A nanobody against Trichinella glutaredoxin-C8

Our target is glutaredoxin-C8 from Trichinella, a member of a family of small redox proteins. The site we are looking at combines helical surfaces with a strand and loop near the end of the chain, rich in aromatic side chains.

Here is the target sequence: MSEMARQFILETVQKYPVAVFSKLTCPYCTRVKEMFNFYELPKEKYTIVELDGRPDEELLKEVFQNITGARTVPRIFINGKCIGGCDNMTKLHQSGELGRMLEELGLLTCYFAISFNFTN

And here is the starting nanobody: QLQLVETGGGLVKPGGSLRLSCVVSGFRIRYMLLAWVRQAPGKELEWVSTIDVLSGETYYEDSVRGRFTISTDNAKNTLYLQMSSLKPEDTAVYYCARVIRRGNRLLLASGPWGQGTQVTVSS

Co-folded model of the target and the binder:
């Protein structure tokens, strides 16, 4: 496992409260990016790292396996912690938990509350 | 460039029906939470209904439950509000809006918004 690849991932997830490791050819990665675009995160707080064509792609995936338990993309980090992949994010998005996490981090800057009773 | 265009409003007598449409461009609606909100003259914005497009789950403000139905057509990238048993207090400009879920609450995006569509319920 390359020390350079590990350092790159750690620096990225420490610098950006939201970091997504992605491939342009991956439909699940496209889904994740569309969901995050929905939240309109400040550009300095959100980064997407595309692995397509990178010479270190396999090394990055090995580090993902080591530090998160999975080597697949998308790999999604919020506040320095891996939340998993597309399925994990989708559950958090649909339950309102992702919105709560992002708000607690101060990342929802262009919104106002409109409903008090989200039960059908 | 997200754009939302509302149509289908009009003047209708109490007890009547209208179907509002919101054509969305720039984003696929499949992954969105979308809402209808309304504003009567001199009043605050009021949430009306929300749909989670991916799951199909729908939510309604108490005063419209049983009278209004929110739905989508993903092929047309369009959101609908079927309104029935209309009352004078439903008179407002209706907007479709992008929302996000935060716990038990909704957060309304500050923009972009369409021009809205006027619904007037009067004898």
């Amino acid at each position: 496992m390359s020390e350079m690849a590990r350092q790159f991932i750690l620096e990225t997830v420490q610098k950006y409260p939201v970091a997504v490791f992605s491939k342009l050819t991956c439909p699940y990665c496209t889904r994740v990016k569309e969901m995050f675009n929905f939240y309109e995160l400040p550009k300095e707080k959100y980064t997407i790292v595309e692995l397509d064509g990178r010479p270190d792609e396999e090394l990055l995936k090995e580090v993902f396996q080591n530090i998160t338990g999975a080597r697949t993309v998308p790999r999604i980090f919020i506040n320095g912690k891996c939340i998993g992949g597309c399925d994990n994010m989708t559950k958090l998005h649909q339950s309102g938990e992702l919105g709560r996490m992002l708000e607690e981090l101060g990342l929802l800057t262009c919104y106002f509350a409109i409903s008090f009773n989200f039960t059908n | 460039q997200l754009q939302l265009v509302e149509t289908g409003g009009g003047l209708v007598k109490p007890g009547g029906s209208l179907r509002l449409s919101c054509v969305v461009s720039g984003f696929r609606i499949r992954y969105m939470l979308l809402a209808w909100v309304r504003q009567a003259p001199g009043k605050e914005l009021e949430w009306v209904s929300t749909i989670d497009v991916l799951s199909g789950e729908t939510y309604y403000e108490d005063s419209v439950r049983g009278r209004f139905t929110i739905s989508t057509d993903n092929a047309k990238n369009t959101l609908y509000l079927q309104m029935s048993s209309l009352k004078p207090e439903d008179t407002a400009v209706y907007y479709c809006a992008r929302v996000i879920r935060r716990g038990n609450r909704l957060l309304l995006a500050s923009g972009p918004w369409g021009q809205g569509t006027q619904v007037t319920v009067s004898s």

Every structure here comes from a model, and every effect on binding is a prediction drawn from those structures, with nothing measured. Residues are numbered sequentially along each chain, without an antibody numbering scheme.

We begin with A109W in the binder's CDR3, where the alanine rests against target Y111. Predicted binding is essentially unchanged. The tryptophan reaches target Y39 and C110 and hydrogen-bonds to E40, but binder R98 and I100 lose their contacts with target Y111. The gains and losses may simply cancel, and the alanine stays.

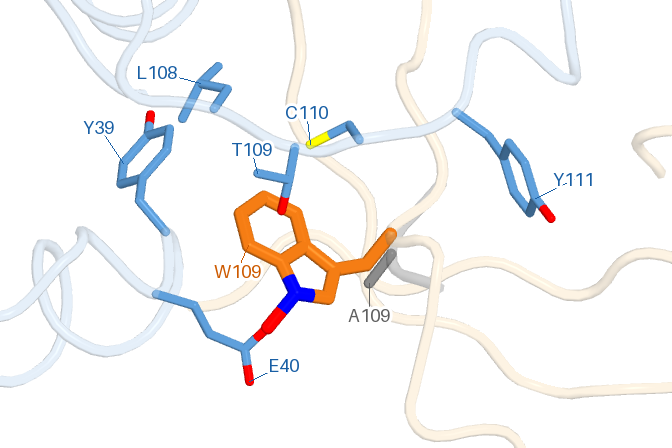
A109W beside target Y39, E40, C110 and Y111, with the old side chain in gray, the new one in orange and target residues in blue. The close-ups each come from a single predicted structure, whose polar contacts are dashed; only those that persist from model to model count as bonds in the text.

R28T changes a CDR1 arginine that has no stable contact with the target. This also leaves predicted binding about where it was. The threonine only grazes target E34, probably too lightly to matter, so we keep the starting design.

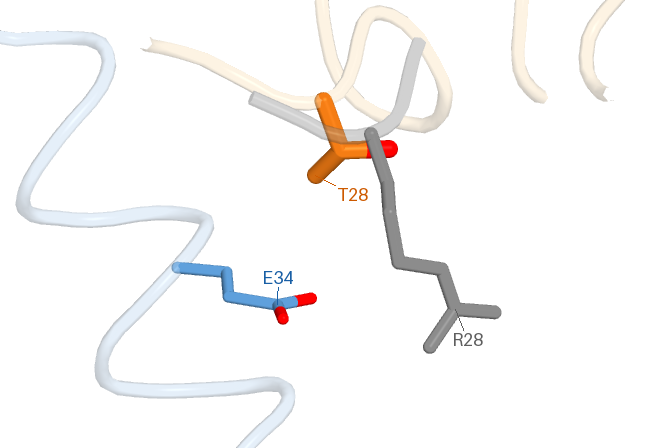
R28T, shown with target E34.

Now consider T50L+L54V+R101Q. In CDR2, T50 has no steady partner and L54 lies against target Q94. In CDR3, R101 hydrogen-bonds to the backbone of that glutamine and touches target S95, G96 and F118. Predicted binding is reduced. The modelled complex is too uncertain to tell us what the new side chains do, or which change is responsible.

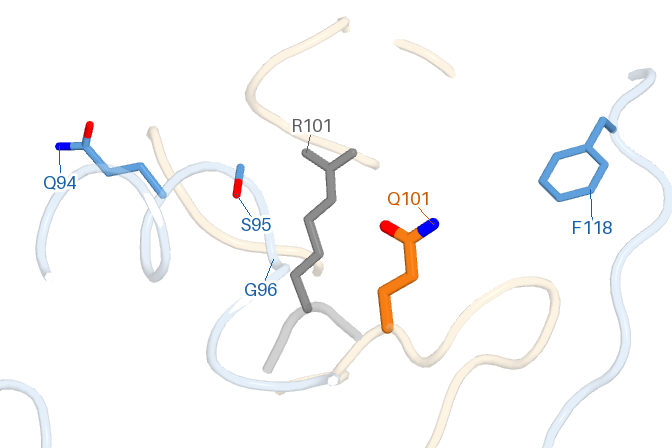
R101Q, with target Q94, S95, G96 and F118.

In R28T+L33W+D52E, the threonine returns with two companions. Binder L33, in CDR1, only brushes target F38 and H93, while D52, in CDR2, hardly reaches target Q94. Predicted binding is greatly improved, and all three changes are carried forward in the best design so far.

The tryptophan now lies against target F38, H93, Q94 and F118, the glutamate hydrogen-bonds to Q94, and the threonine settles against E34. Plausibly, the broad indole ring fills space that leucine left open, and glutamate's extra methylene brings its carboxylate within reach of the glutamine. R28T did little alone, which points toward the other two changes, but we cannot divide the credit.

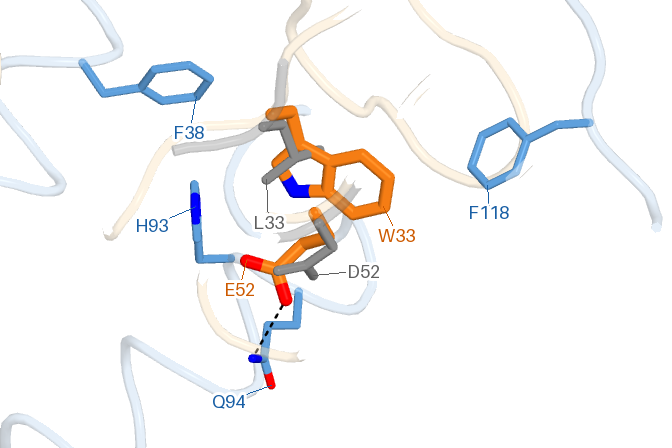
L33W+D52E among target F38, H93, Q94 and F118.

On that background comes R98K. This CDR3 arginine leans on target F38 and E40 and forms a salt bridge with the latter. The result is a large improvement in predicted binding, so lysine joins the best design so far.

It keeps the salt bridge and hydrogen-bonds to the backbone of target F38, while binder F27 gains contact with target E40. Arginine made that backbone bond in the starting design but lacked it on this background. Perhaps the slimmer lysine places the same charge more comfortably here.

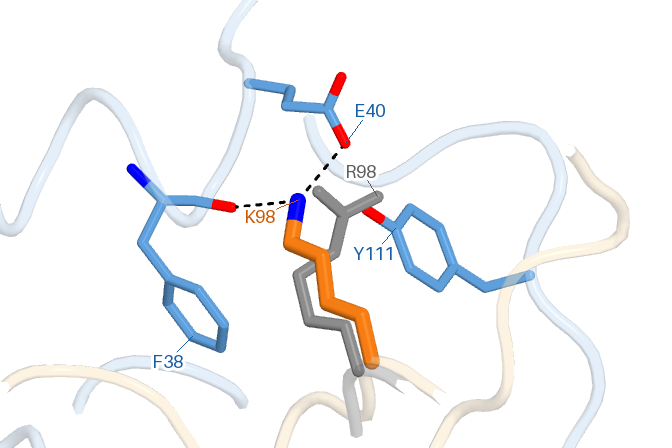
R98K, with target F38, E40 and Y111.

Next is F27Y+R101G+L106E. Binder F27, in CDR1, touches target N37, F38 and E40, and binder R101 now bonds to the target backbone at Q94 and S95. In CDR3, L106 pairs its backbone with target I114 and rests on F116. Together, these changes reduce predicted binding. The tyrosine adds a hydrogen bond to target E40, but the glycine and glutamate keep only faint contacts, and binder E52 loses its hydrogen bond to target Q94. Putting a charge beside an aromatic surface may be part of the cost.

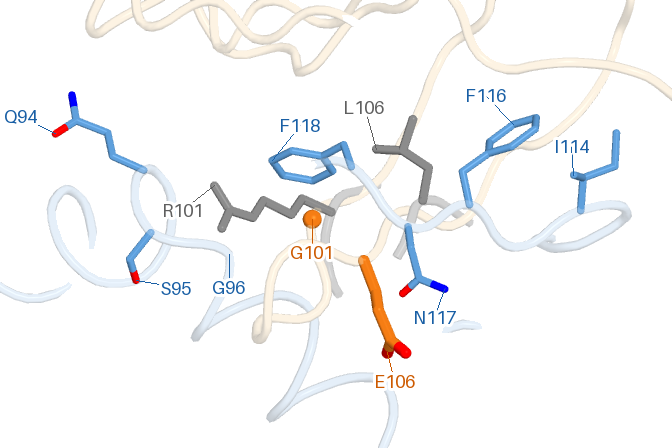
R101G+L106E, with target Q94, S95, G96, I114 and F116.

Y59R+G103S+L106P changes that leucine along with CDR2's Y59, which lies against target F116 and F118, and CDR3's G103, whose backbone bonds to target G96. Here predicted binding is sharply reduced. The serine preserves the backbone bond and adds a hydrogen bond to target E97, but the arginine and proline scarcely meet the target. Proline has no amide hydrogen and suits strand pairing poorly, so the lost bond to target I114 is a likely contributor, as is the lost aromatic packing.

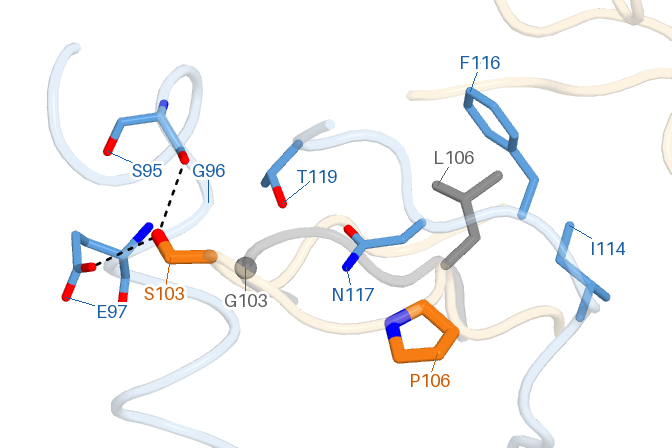
G103S+L106P near target G96, E97, I114 and F116.

Take Y59T+R101T+R102V. We have met binder Y59 on the target's phenylalanines and R101 on its backbone. Their new companion, CDR3's R102, lies along target G99 and R100 and forms a salt bridge with E103. This mutant has reduced predicted binding. Binder T59 has no stable partner, T101 touches only target G96, and the valine keeps the arginine's neighbors without the salt bridge. The shorter side chains seem to give up too much collectively, though no single loss is isolated.

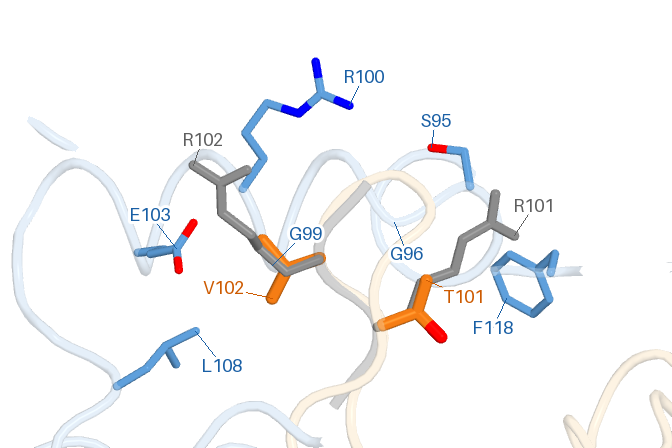
R101T+R102V, with target G96, G99, R100 and E103.

M32Y+L108M+S110R spans CDR1 and CDR3. Binder M32 touches target F38. Binder L108 and S110 pair with the target backbone at F112 and C110, and rest against I114 and F112, respectively. Predicted binding is reduced by a wide margin. The strand pairing survives and the tyrosine still meets target F38, but binder F27 loses its hold on target N37, F38 and E40. Binder R30 also comes close to the like charge of target R31. One reading is that the bulkier residue at position 32 displaces CDR1.

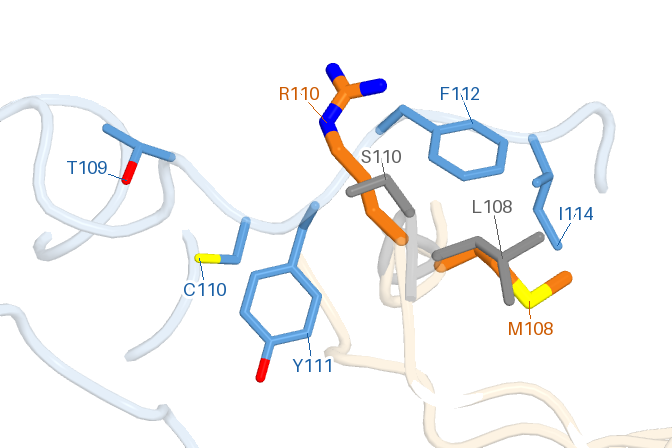
L108M+S110R along target C110, Y111, F112 and I114.

L106F changes only the binder leucine that pairs with target I114 and touches F116. Predicted binding is reduced. The new ring contacts target F116 and F118, while binder W33 loses a hydrogen bond to the backbone of target H93. The ring may disturb the neighboring packing, but contacts are also gained elsewhere, so the explanation is incomplete.

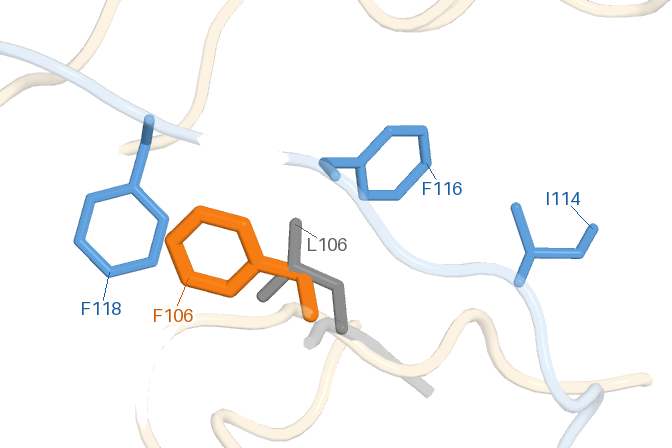
L106F, with target I114, F116 and F118.

In M32D+T50Y+T58I, the binder's methionine starts against target F38, its T50 has no steady contact, and the backbone of its T58 bonds to target N120. We see a large reduction in predicted binding. The tyrosine finds target F116 and F118, but the isoleucine makes no lasting contact, and binder W33 and R101 lose their bonds to target H93 and Q94. The aspartate remains against target F38, where shielding a carboxylate from water is probably costly.

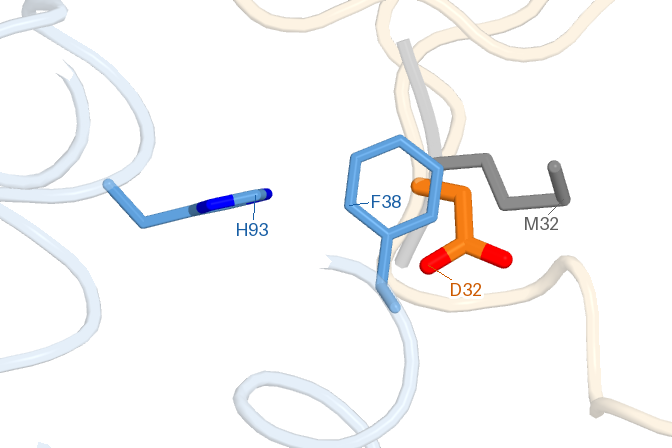
M32D beside target F38 and H93.

Now for S55G+R101S+L107H. Binder S55, in CDR2, skims target Q94, binder R101 bonds to the backbone there, and CDR3's L107 touches target E103, Y111 and A113. Predicted binding comes out roughly unchanged, and the best design so far stays as it is. The glycine and serine make only glancing contacts, while the histidine moves to target S115. New backbone bonds, from binder L106 to target F116 and binder L108 to target I114, may compensate. So R101 can be spared in at least this setting.

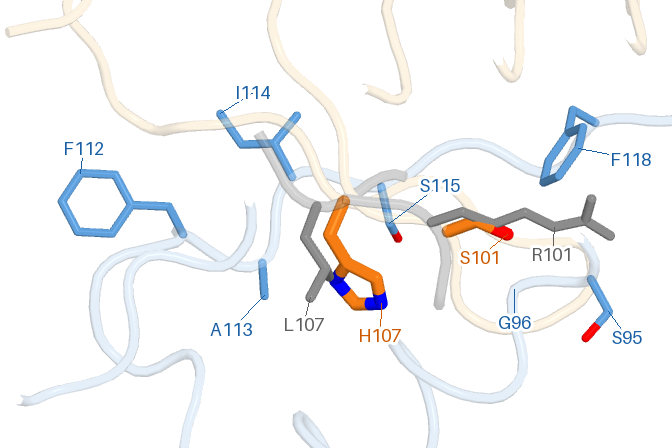
R101S+L107H, with target S95, G96, A113, S115 and F118.

I100L concerns a CDR3 isoleucine nestled among target F38, Y39, L108 and Y111. The swap reduces predicted binding. Leucine keeps the other partners but loses target F38. Since the two side chains are isomers, this hydrophobic pocket appears sensitive to where the chain branches.

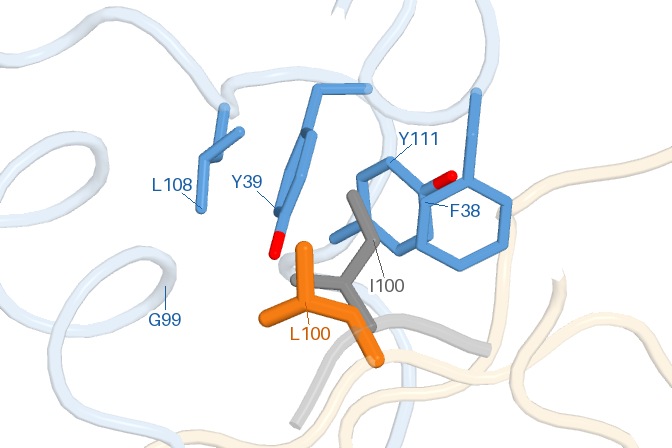
I100L among target F38, Y39, L108 and Y111.

With S110L, we return to the binder serine that touches target F112 and bonds to the backbone of C110 through both its own backbone and its hydroxyl. Predicted binding is effectively unchanged, and serine is retained. Leucine preserves the backbone pairing and lies against target C110, Y111 and F112, apparently trading the hydroxyl's bond for packing of similar value.

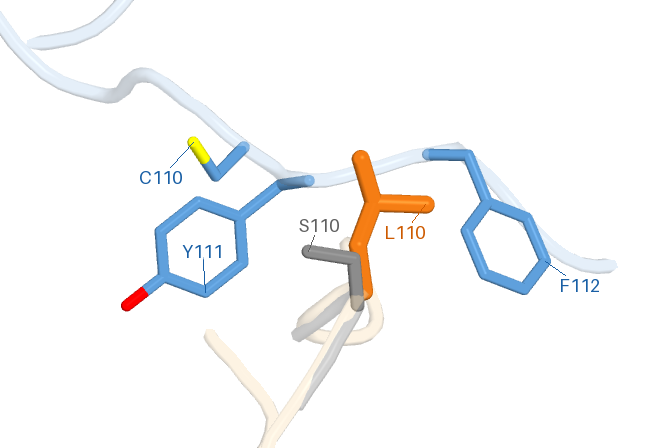
S110L, with target C110, Y111 and F112.

E52T+K98I+R101S alters polar contacts in CDR2 and CDR3. Binder E52 bonds to target Q94, K98 to target E40 and the F38 backbone, and R101 to the target backbone at Q94 and S95. Predicted binding is greatly reduced. The threonine and serine barely reach the target, and the isoleucine touches F38 with neither salt bridge nor hydrogen bond. Because R101S was tolerated in another combination, suspicion falls mainly on binder positions 52 and 98.

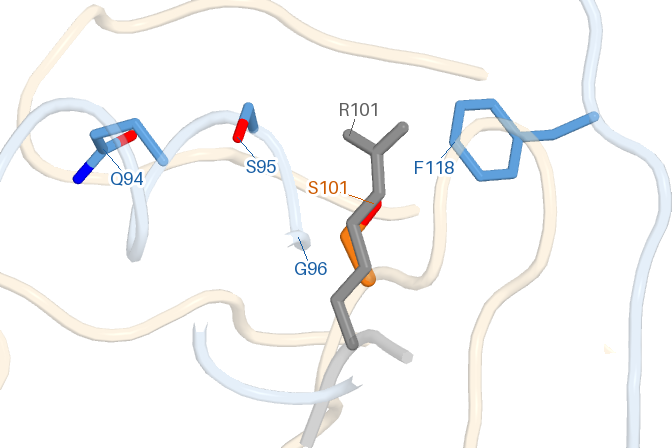
R101S, with target Q94, S95, G96 and F118.

The best design overall is therefore R28T+L33W+D52E+R98K, with predicted binding greatly improved over the start and a confidently modelled interface.

Its sequence is: QLQLVETGGGLVKPGGSLRLSCVVSGFTIRYMWLAWVRQAPGKELEWVSTIEVLSGETYYEDSVRGRFTISTDNAKNTLYLQMSSLKPEDTAVYYCAKVIRRGNRLLLASGPWGQGTQVTVSS

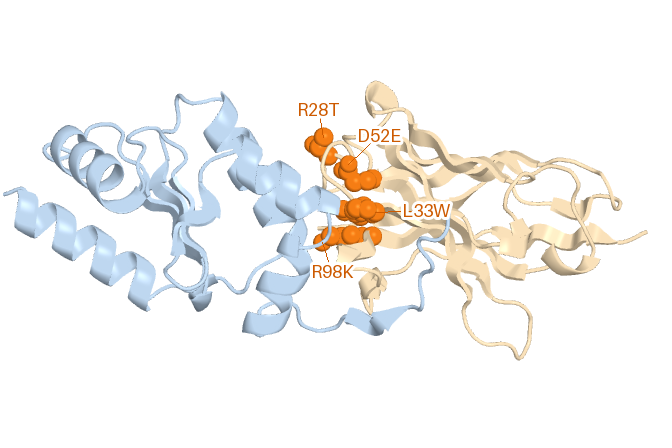
The whole final complex, with the target in pale blue, the binder in pale orange and side chains that differ from the start as orange spheres.

So what does this target want from a binder? Around target F38, the predictions favor well-fitted hydrophobic side chains: methionine at binder position 32, tryptophan at 33 and isoleucine at 100. Beside these, they favor lysine at 98 for target E40 and glutamate at 52 for target Q94, remembering that the binder's W33 and E52 arrived together.

They also favor a CDR3 whose backbone pairs with the target strand through binder positions 106, 108 and 110, with leucine at 106 and tyrosine at 59 covering the nearby phenylalanines. Binder R102 supplies a positive partner for target E103. There is more freedom in the side chains at binder positions 28, 109 and 110, and sometimes 101.

The predictions argue against leucine at 100 and phenylalanine at 106. Less certainly, since these changes came in groups, they discourage aspartate or tyrosine at 32, glutamate or proline at 106, and removing the ring at 59 or the charge at 98. Throughout, a new contact has to be weighed against what it displaces elsewhere in the modelled interface.